User: The target is a thioesterase domain-containing protein from Lecanorineae, possibly just one domain: MAGGINEYINSHPLSRSLHANPAWAESRPHLRYPESQRKHSLTAATLIGPGRIPVPPLVFLEEGKHLVSISYLSTDLCGHVGIIHGGLLATLLDEGLARCGFSALPNKIGVTANLNINYRNPAPAGSFVVLKAETTKVEGRKVWVKGRIELLGDSIEPGKLLVEAEGLFIEPKYAKSLPKLFAYQKK
The starting nanobody, numbered sequentially, is: QVQLQESGGGLVQAGGSLRLSCAASGTILSKYSNGWYRQAPGKEREFVATIYRSGRTNYADSVKGRFTISRDNAKNTVYLQMNSLKPEDTAVYYCAVSDNFLRIGLGGYLYWGQGTQVTVSS

The two are predicted to dock like this:
Amino acid sequence: MAGGINEYINSHPLSRSLHANPAWAESRPHLRYPESQRKHSLTAATLIGPGRIPVPPLVFLEEGKHLVSISYLSTDLCGHVGIIHGGLLATLLDEGLARCGFSALPNKIGVTANLNINYRNPAPAGSFVVLKAETTKVEGRKVWVKGRIELLGDSIEPGKLLVEAEGLFIEPKYAKSLPKLFAYQKK
Amino acid sequence: QVQLQESGGGLVQAGGSLRLSCAASGTILSKYSNGWYRQAPGKEREFVATIYRSGRTNYADSVKGRFTISRDNAKNTVYLQMNSLKPEDTAVYYCAVSDNFLRIGLGGYLYWGQGTQVTVSS
């Protein structure tokens, strides 16, 4: 099951198109965390697994400009029956928009200052989704990012729009100390 | 072993130009973001310029229009062309390489060079 999901994501026309573009970097970023930190991560561990997000999202990144993240959202992520919890979508947007914008910050580290979300359509459980983000403004230690989550279409063309967001992310003045502050346990 | 070696620093009069080089071994610079940072005596290290994997660039406001970052993939070297130099540009300049996909909160830099001194006399 996870293998079939992975294969579908990797072979999708959108994935193949982005893979062919050398300006975009491609990864499963949740697999790049040190294990001692990954195991305490909401998005890289707690939400990963059967019934939830069964495979780590496939992410394409044009640093400081665009991000595309492709995921499968299974049945144990619901708010209303059969509908993905809006807070889960907000969590995905928070991380995705942050990853898109942080590389434009001077030290490439930041925190969420504001996340403004508009829910457009219900997100069915058991769906492939794509998160798309775009950095819209950079000013000193601030970056503004807009984003959305859509159903993954059959081809490169977008599926139904589910949710939109705008985020403001700020590099704190203590940015060189951030790794120690966010490293809940270094091993 | 990744190593970054800066060169091209020196003493220059205000209004002059210098070109800094950062030659890399043990990694391929074009797969990552590459940056220049500087640290003046008694001050915190500050951002100067970034060149992304895509080739796009970003600059600190204090150097826009005067400094140009570029990369030569065949030589695995990143450059900083510094024109219209001011005494305020006096600092040790550091080359840096950052991963595209480091976890949020781990910092963005994989490797740093040893630095090269730039001194701009008035």
Where does it sit?

Reply: Its CDR3 lies against target residues A25 to Y33, V59 and L61. CDR1 and CDR2 meet target E63, while the framework reaches target P106 and K176. All structures and binding outcomes here are computer predictions, not measurements.

User: Binder F101, in CDR3, packs against target A25, E26, S27, P29, R32, V59 and L61. What does F101H do?

Reply: It ranks lower, and the model cannot place it reliably. Histidine is smaller and more polar, so it probably suits this largely nonpolar patch less well.

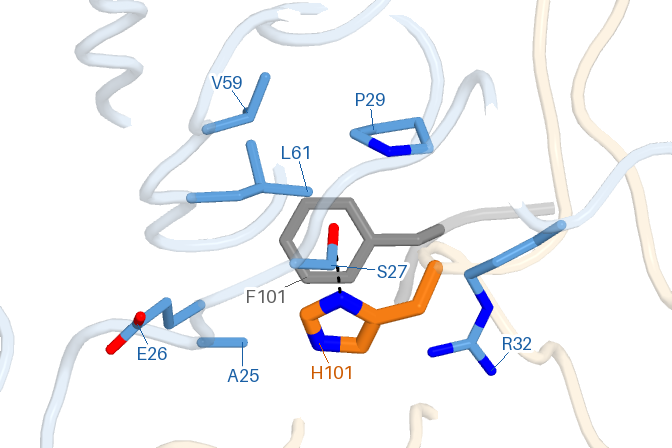
F101H near target A25, P29, V59 and L61, with the old side chain gray, the new one orange and target residues blue. Each close-up shows one of several predicted models, with close polar atoms joined by dashes; the text counts only contacts that most of the models share.

User: Also in CDR3, S98 touches target K108 and N100 touches target E63. How about S98G/N100D?

Reply: The variant comes out far behind in the prediction, with no dependable pose. Aspartate may repel target E63 and glycine may loosen the loop, but their effects cannot be separated.

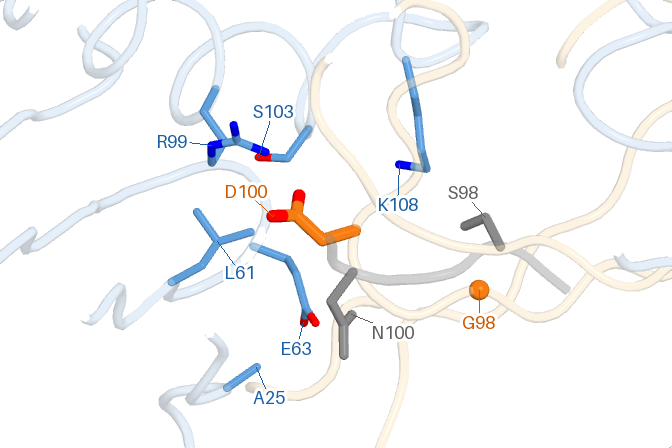
S98G/N100D with target E63, S103 and K108.

User: S33 in CDR1 hydrogen-bonds to target E63. And S33E?

Reply: It is predicted to be strongly deleterious, and its placement is uncertain. Two neighboring carboxylates would probably repel each other.

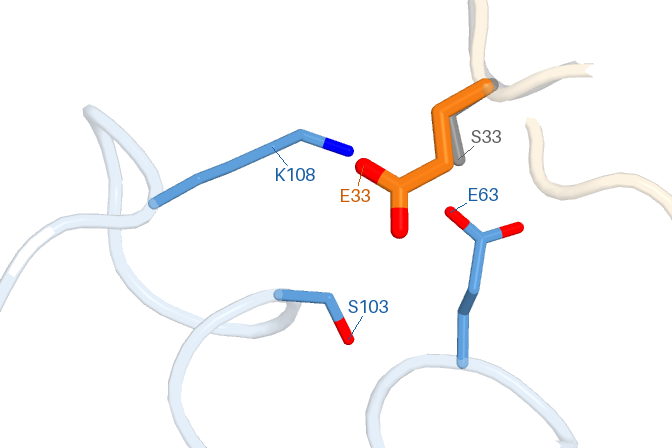
S33E laid onto the earlier pose, near target E63, S103 and K108.

User: What about S98Y/R103M in CDR3, where serine touches target K108 and arginine touches target Y33?

Reply: This pair far outperforms the start in silico and becomes the incumbent, the best design so far. Binder Y98 packs against target K108 and hydrogen-bonds to its backbone, while binder M103 lies on target A98, R99 and F102. Binder T50 also gains a hydrogen bond to that lysine. Added packing and the removal of a positive charge near target arginines may both contribute.

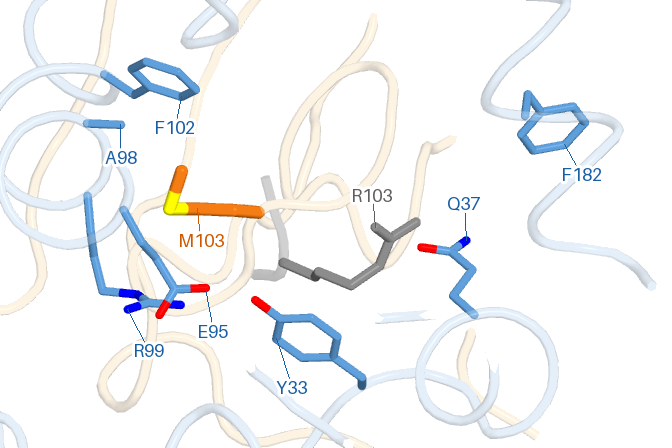
R103M with target Y33, A98, R99 and F102.

User: In the incumbent, F101 keeps most of its packing and makes a backbone hydrogen bond to target R99. What happens with F101E?

Reply: It ranks far lower. The glutamate forms a salt bridge with target R32, but the pose shifts and the ring's contacts disappear. One ion pair apparently cannot replace that broad packing.

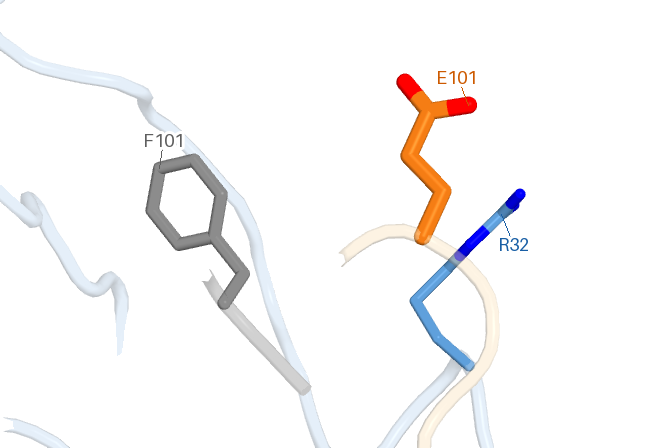
F101E with target R32, the old binder laid onto the new pose.

User: Binder G107 in CDR3 only grazes target K108 and I109. What does G107Y change?

Reply: It comes out ahead in the prediction and is the new incumbent. The tyrosine packs against target P34 and Q37 and hydrogen-bonds to the latter, while binder I104 takes over target F102 from binder M103. A large side chain probably reaches surface that glycine leaves uncovered.

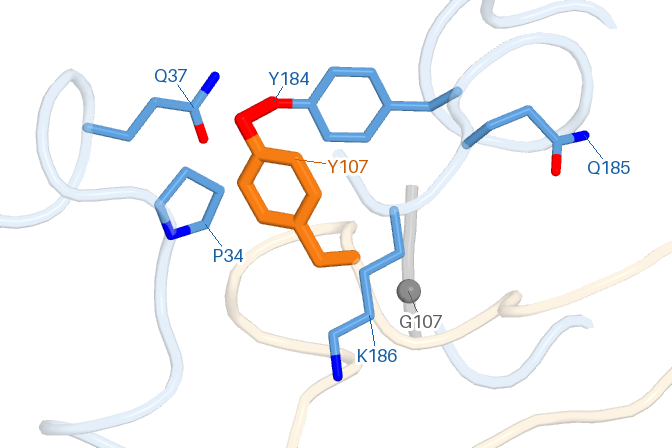
G107Y with target P34, Q37 and Y184, the old binder laid onto the new pose.

User: Next door, binder L106 rests on target I109. And L106A?

Reply: The substitution is predicted to be neutral, so leucine stays. Alanine touches target L181 instead, and nearby contacts rearrange, suggesting that leucine's bulk is dispensable.

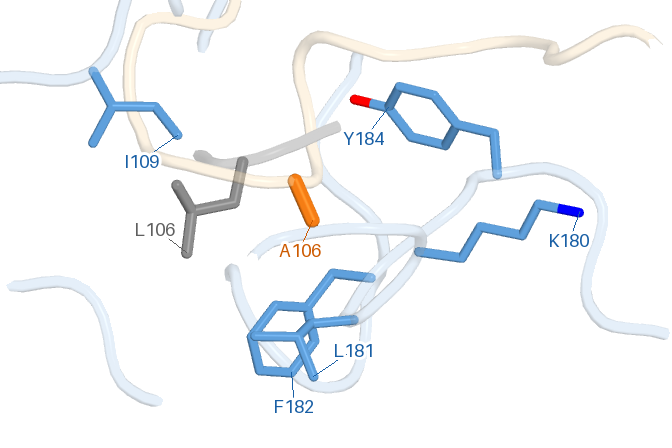
L106A with target I109, L181 and F182.

User: T50 in CDR2 hydrogen-bonds to target K108. How does T50Q fare?

Reply: It ranks level with the incumbent and is not kept. Glutamine preserves that bond and adds one to the backbone of target S103. The extra bond may only repay the cost of immobilizing a longer side chain.

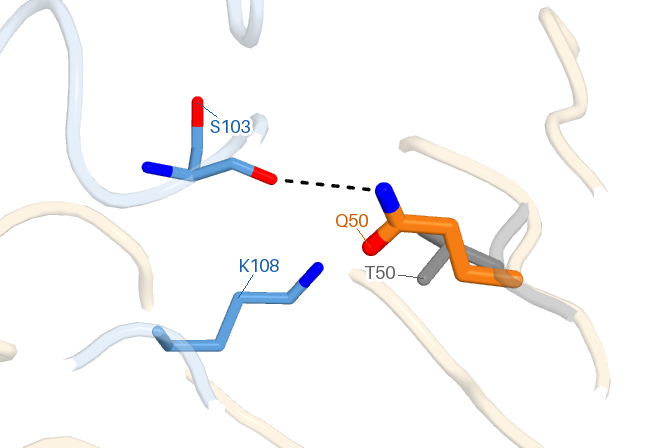
T50Q with target S103 and K108.

User: Binder D99 in CDR3 forms a salt bridge with target R32, and binder M103 now touches target K108. What about D99Y/M103Y?

Reply: Together they are expected to hurt badly, and no convincing pose emerges. Losing the salt bridge is a plausible cause, though either new ring could also crowd the loop.

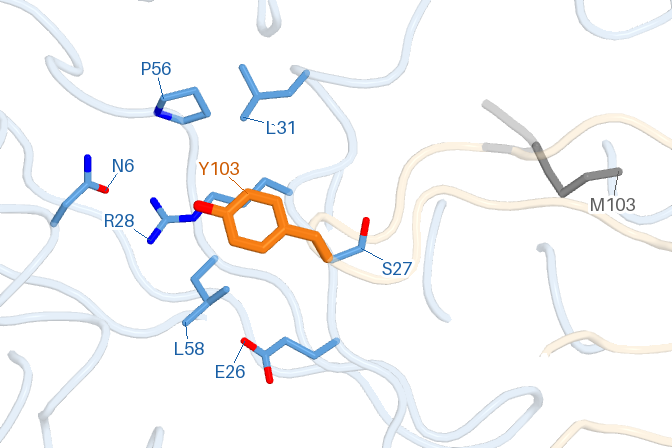
M103Y laid onto the earlier pose, with target E26, S27, R28 and L31.

User: G105 in CDR3 makes only glancing contact with target Y33 and Q37. What does G105F do?

Reply: The ranking hardly moves, so glycine remains. The ring packs against target Y33, but binder L102 loses its contact there, so this may be an exchange with no net gain.

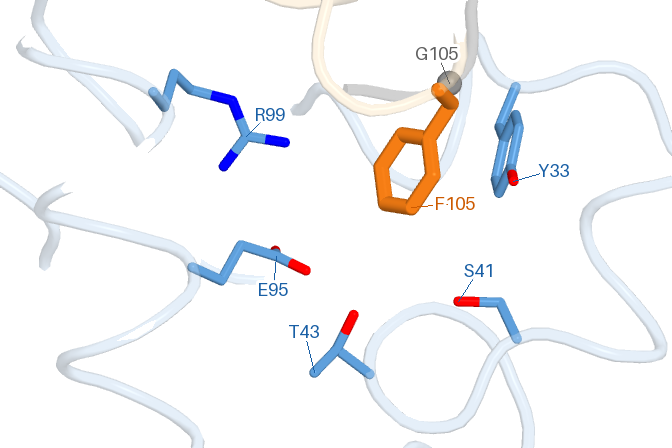
G105F with target Y33, E95 and R99.

User: And D99R alone, at the aspartate paired with target R32?

Reply: It underperforms by a wide margin in silico, with no trustworthy placement. Arginine likely turns attraction into repulsion. Both variants that remove this aspartate fall far behind, consistent with an important salt bridge.

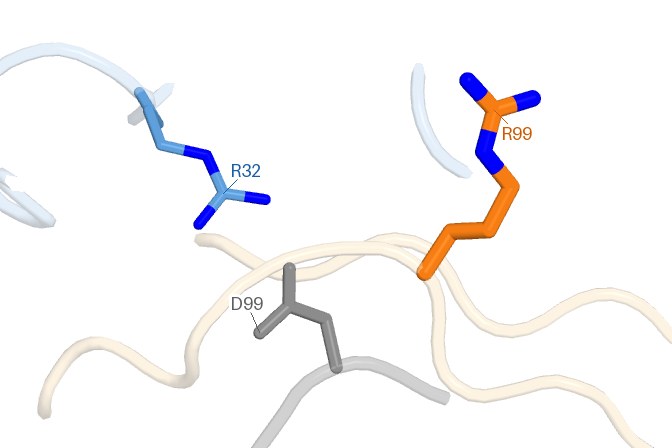
D99R laid onto the earlier pose, beside target R32.

User: Binder F101 covers the patch around target P29, V59 and L61, while L110 in CDR3 just brushes target Q185. How about F101K/L110W?

Reply: The variant comes out behind in the prediction. The pose shifts, leaving the new lysine only a backbone hydrogen bond to target R32, while the tryptophan meets target K108. Lost phenylalanine packing would fit the other substitutions at 101, although tryptophan's share is unknown.

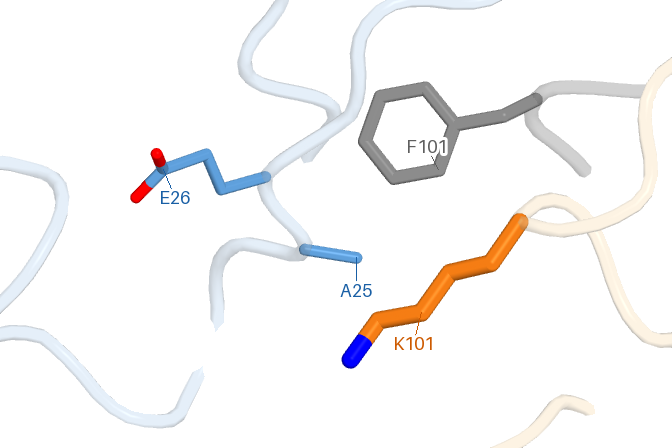
F101K with target A25 and E26, the old binder laid onto the new pose.

User: In CDR2, T50 bonds to target K108, while Y52 packs against target E63 and hydrogen-bonds to the backbone of target S103. What of T50S/Y52K?

Reply: It ranks much lower, and the model finds no clear pose. Lysine might seem suited to target E63, but it sacrifices the ring and its hydroxyl. That is a likelier cause than the conservative serine, though neither is tested alone.

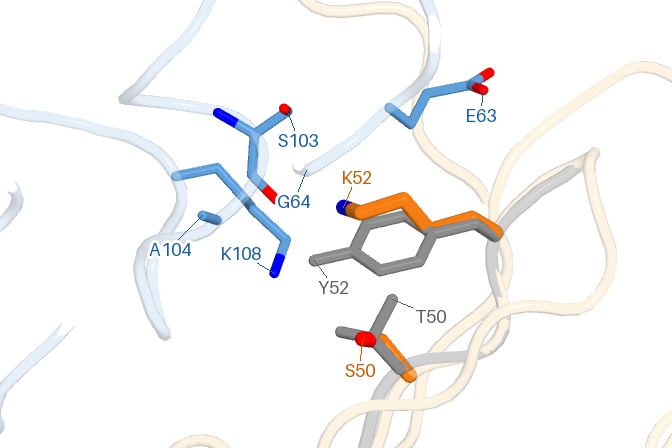
T50S/Y52K laid onto the earlier pose, near target E63, S103 and K108.

User: Binder Y98 lies against target K108. What happens on reverting it with Y98S?

Reply: The reversion is expected to hurt, so tyrosine stays. Serine scarcely reaches the lysine, and binder I104 loses contact with target A98 and F102. This isolates a benefit of tyrosine, probably from its ring lying along lysine's hydrocarbon stem.

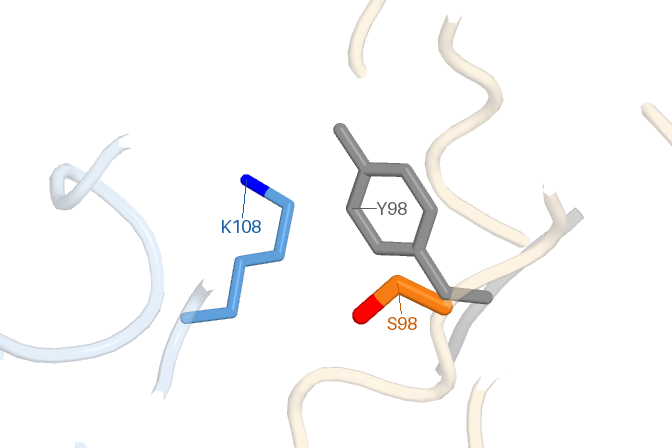
Y98S with target K108.

User: Binder Y107 touches target P34 and Q37 and hydrogen-bonds to the glutamine. And Y107L?

Reply: The prediction is about even, leaving the incumbent in place. Leucine packs against target Q37 and Y184 without the hydrogen bond, suggesting that bulk matters more here than the hydroxyl.

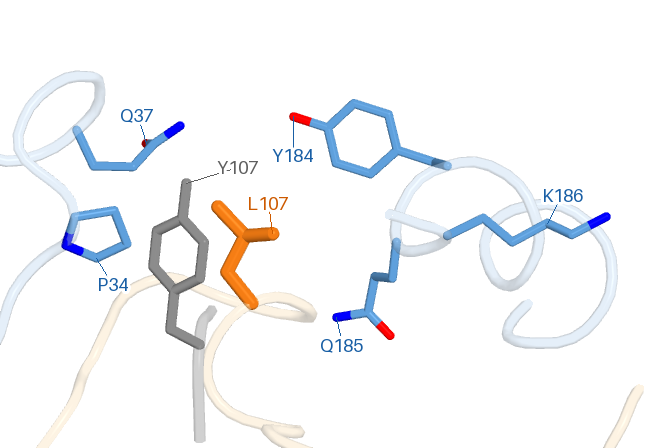
Y107L with target P34, Q37 and Y184.

User: Which design is best overall?

Reply: The one carrying S98Y/R103M/G107Y. It ranks far above the start, and its interface is modelled confidently, although real binding is unknown.

Its sequence is: QVQLQESGGGLVQAGGSLRLSCAASGTILSKYSNGWYRQAPGKEREFVATIYRSGRTNYADSVKGRFTISRDNAKNTVYLQMNSLKPEDTAVYYCAVYDNFLMIGLYGYLYWGQGTQVTVSS

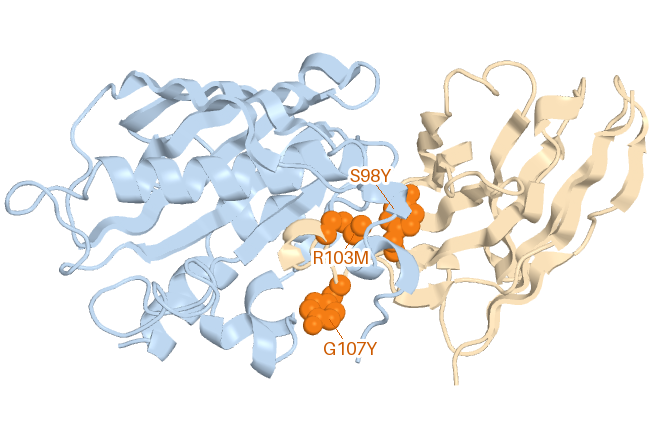
The whole complex, target pale blue and binder pale orange, with side chains that differ from the start as orange spheres.

User: What does this target want from a binder?

Reply: The predictions favor an interface carried by CDR3: phenylalanine at binder 101 over target P29, V59 and L61, aspartate at 99 facing target R32, tyrosine at 98 along target K108, and a bulky residue, tyrosine or leucine, at 107 beside target Q37. Methionine at binder 103 and tyrosine at 52 look worth keeping, though the evidence comes only from paired substitutions.

Binder positions 50, 105 and 106 tolerate the single substitutions tried, without predicted gain. The predictions disfavor polar or charged residues at binder 101, a positive charge facing target R32, and acids near target E63, at binder 33 and possibly 100.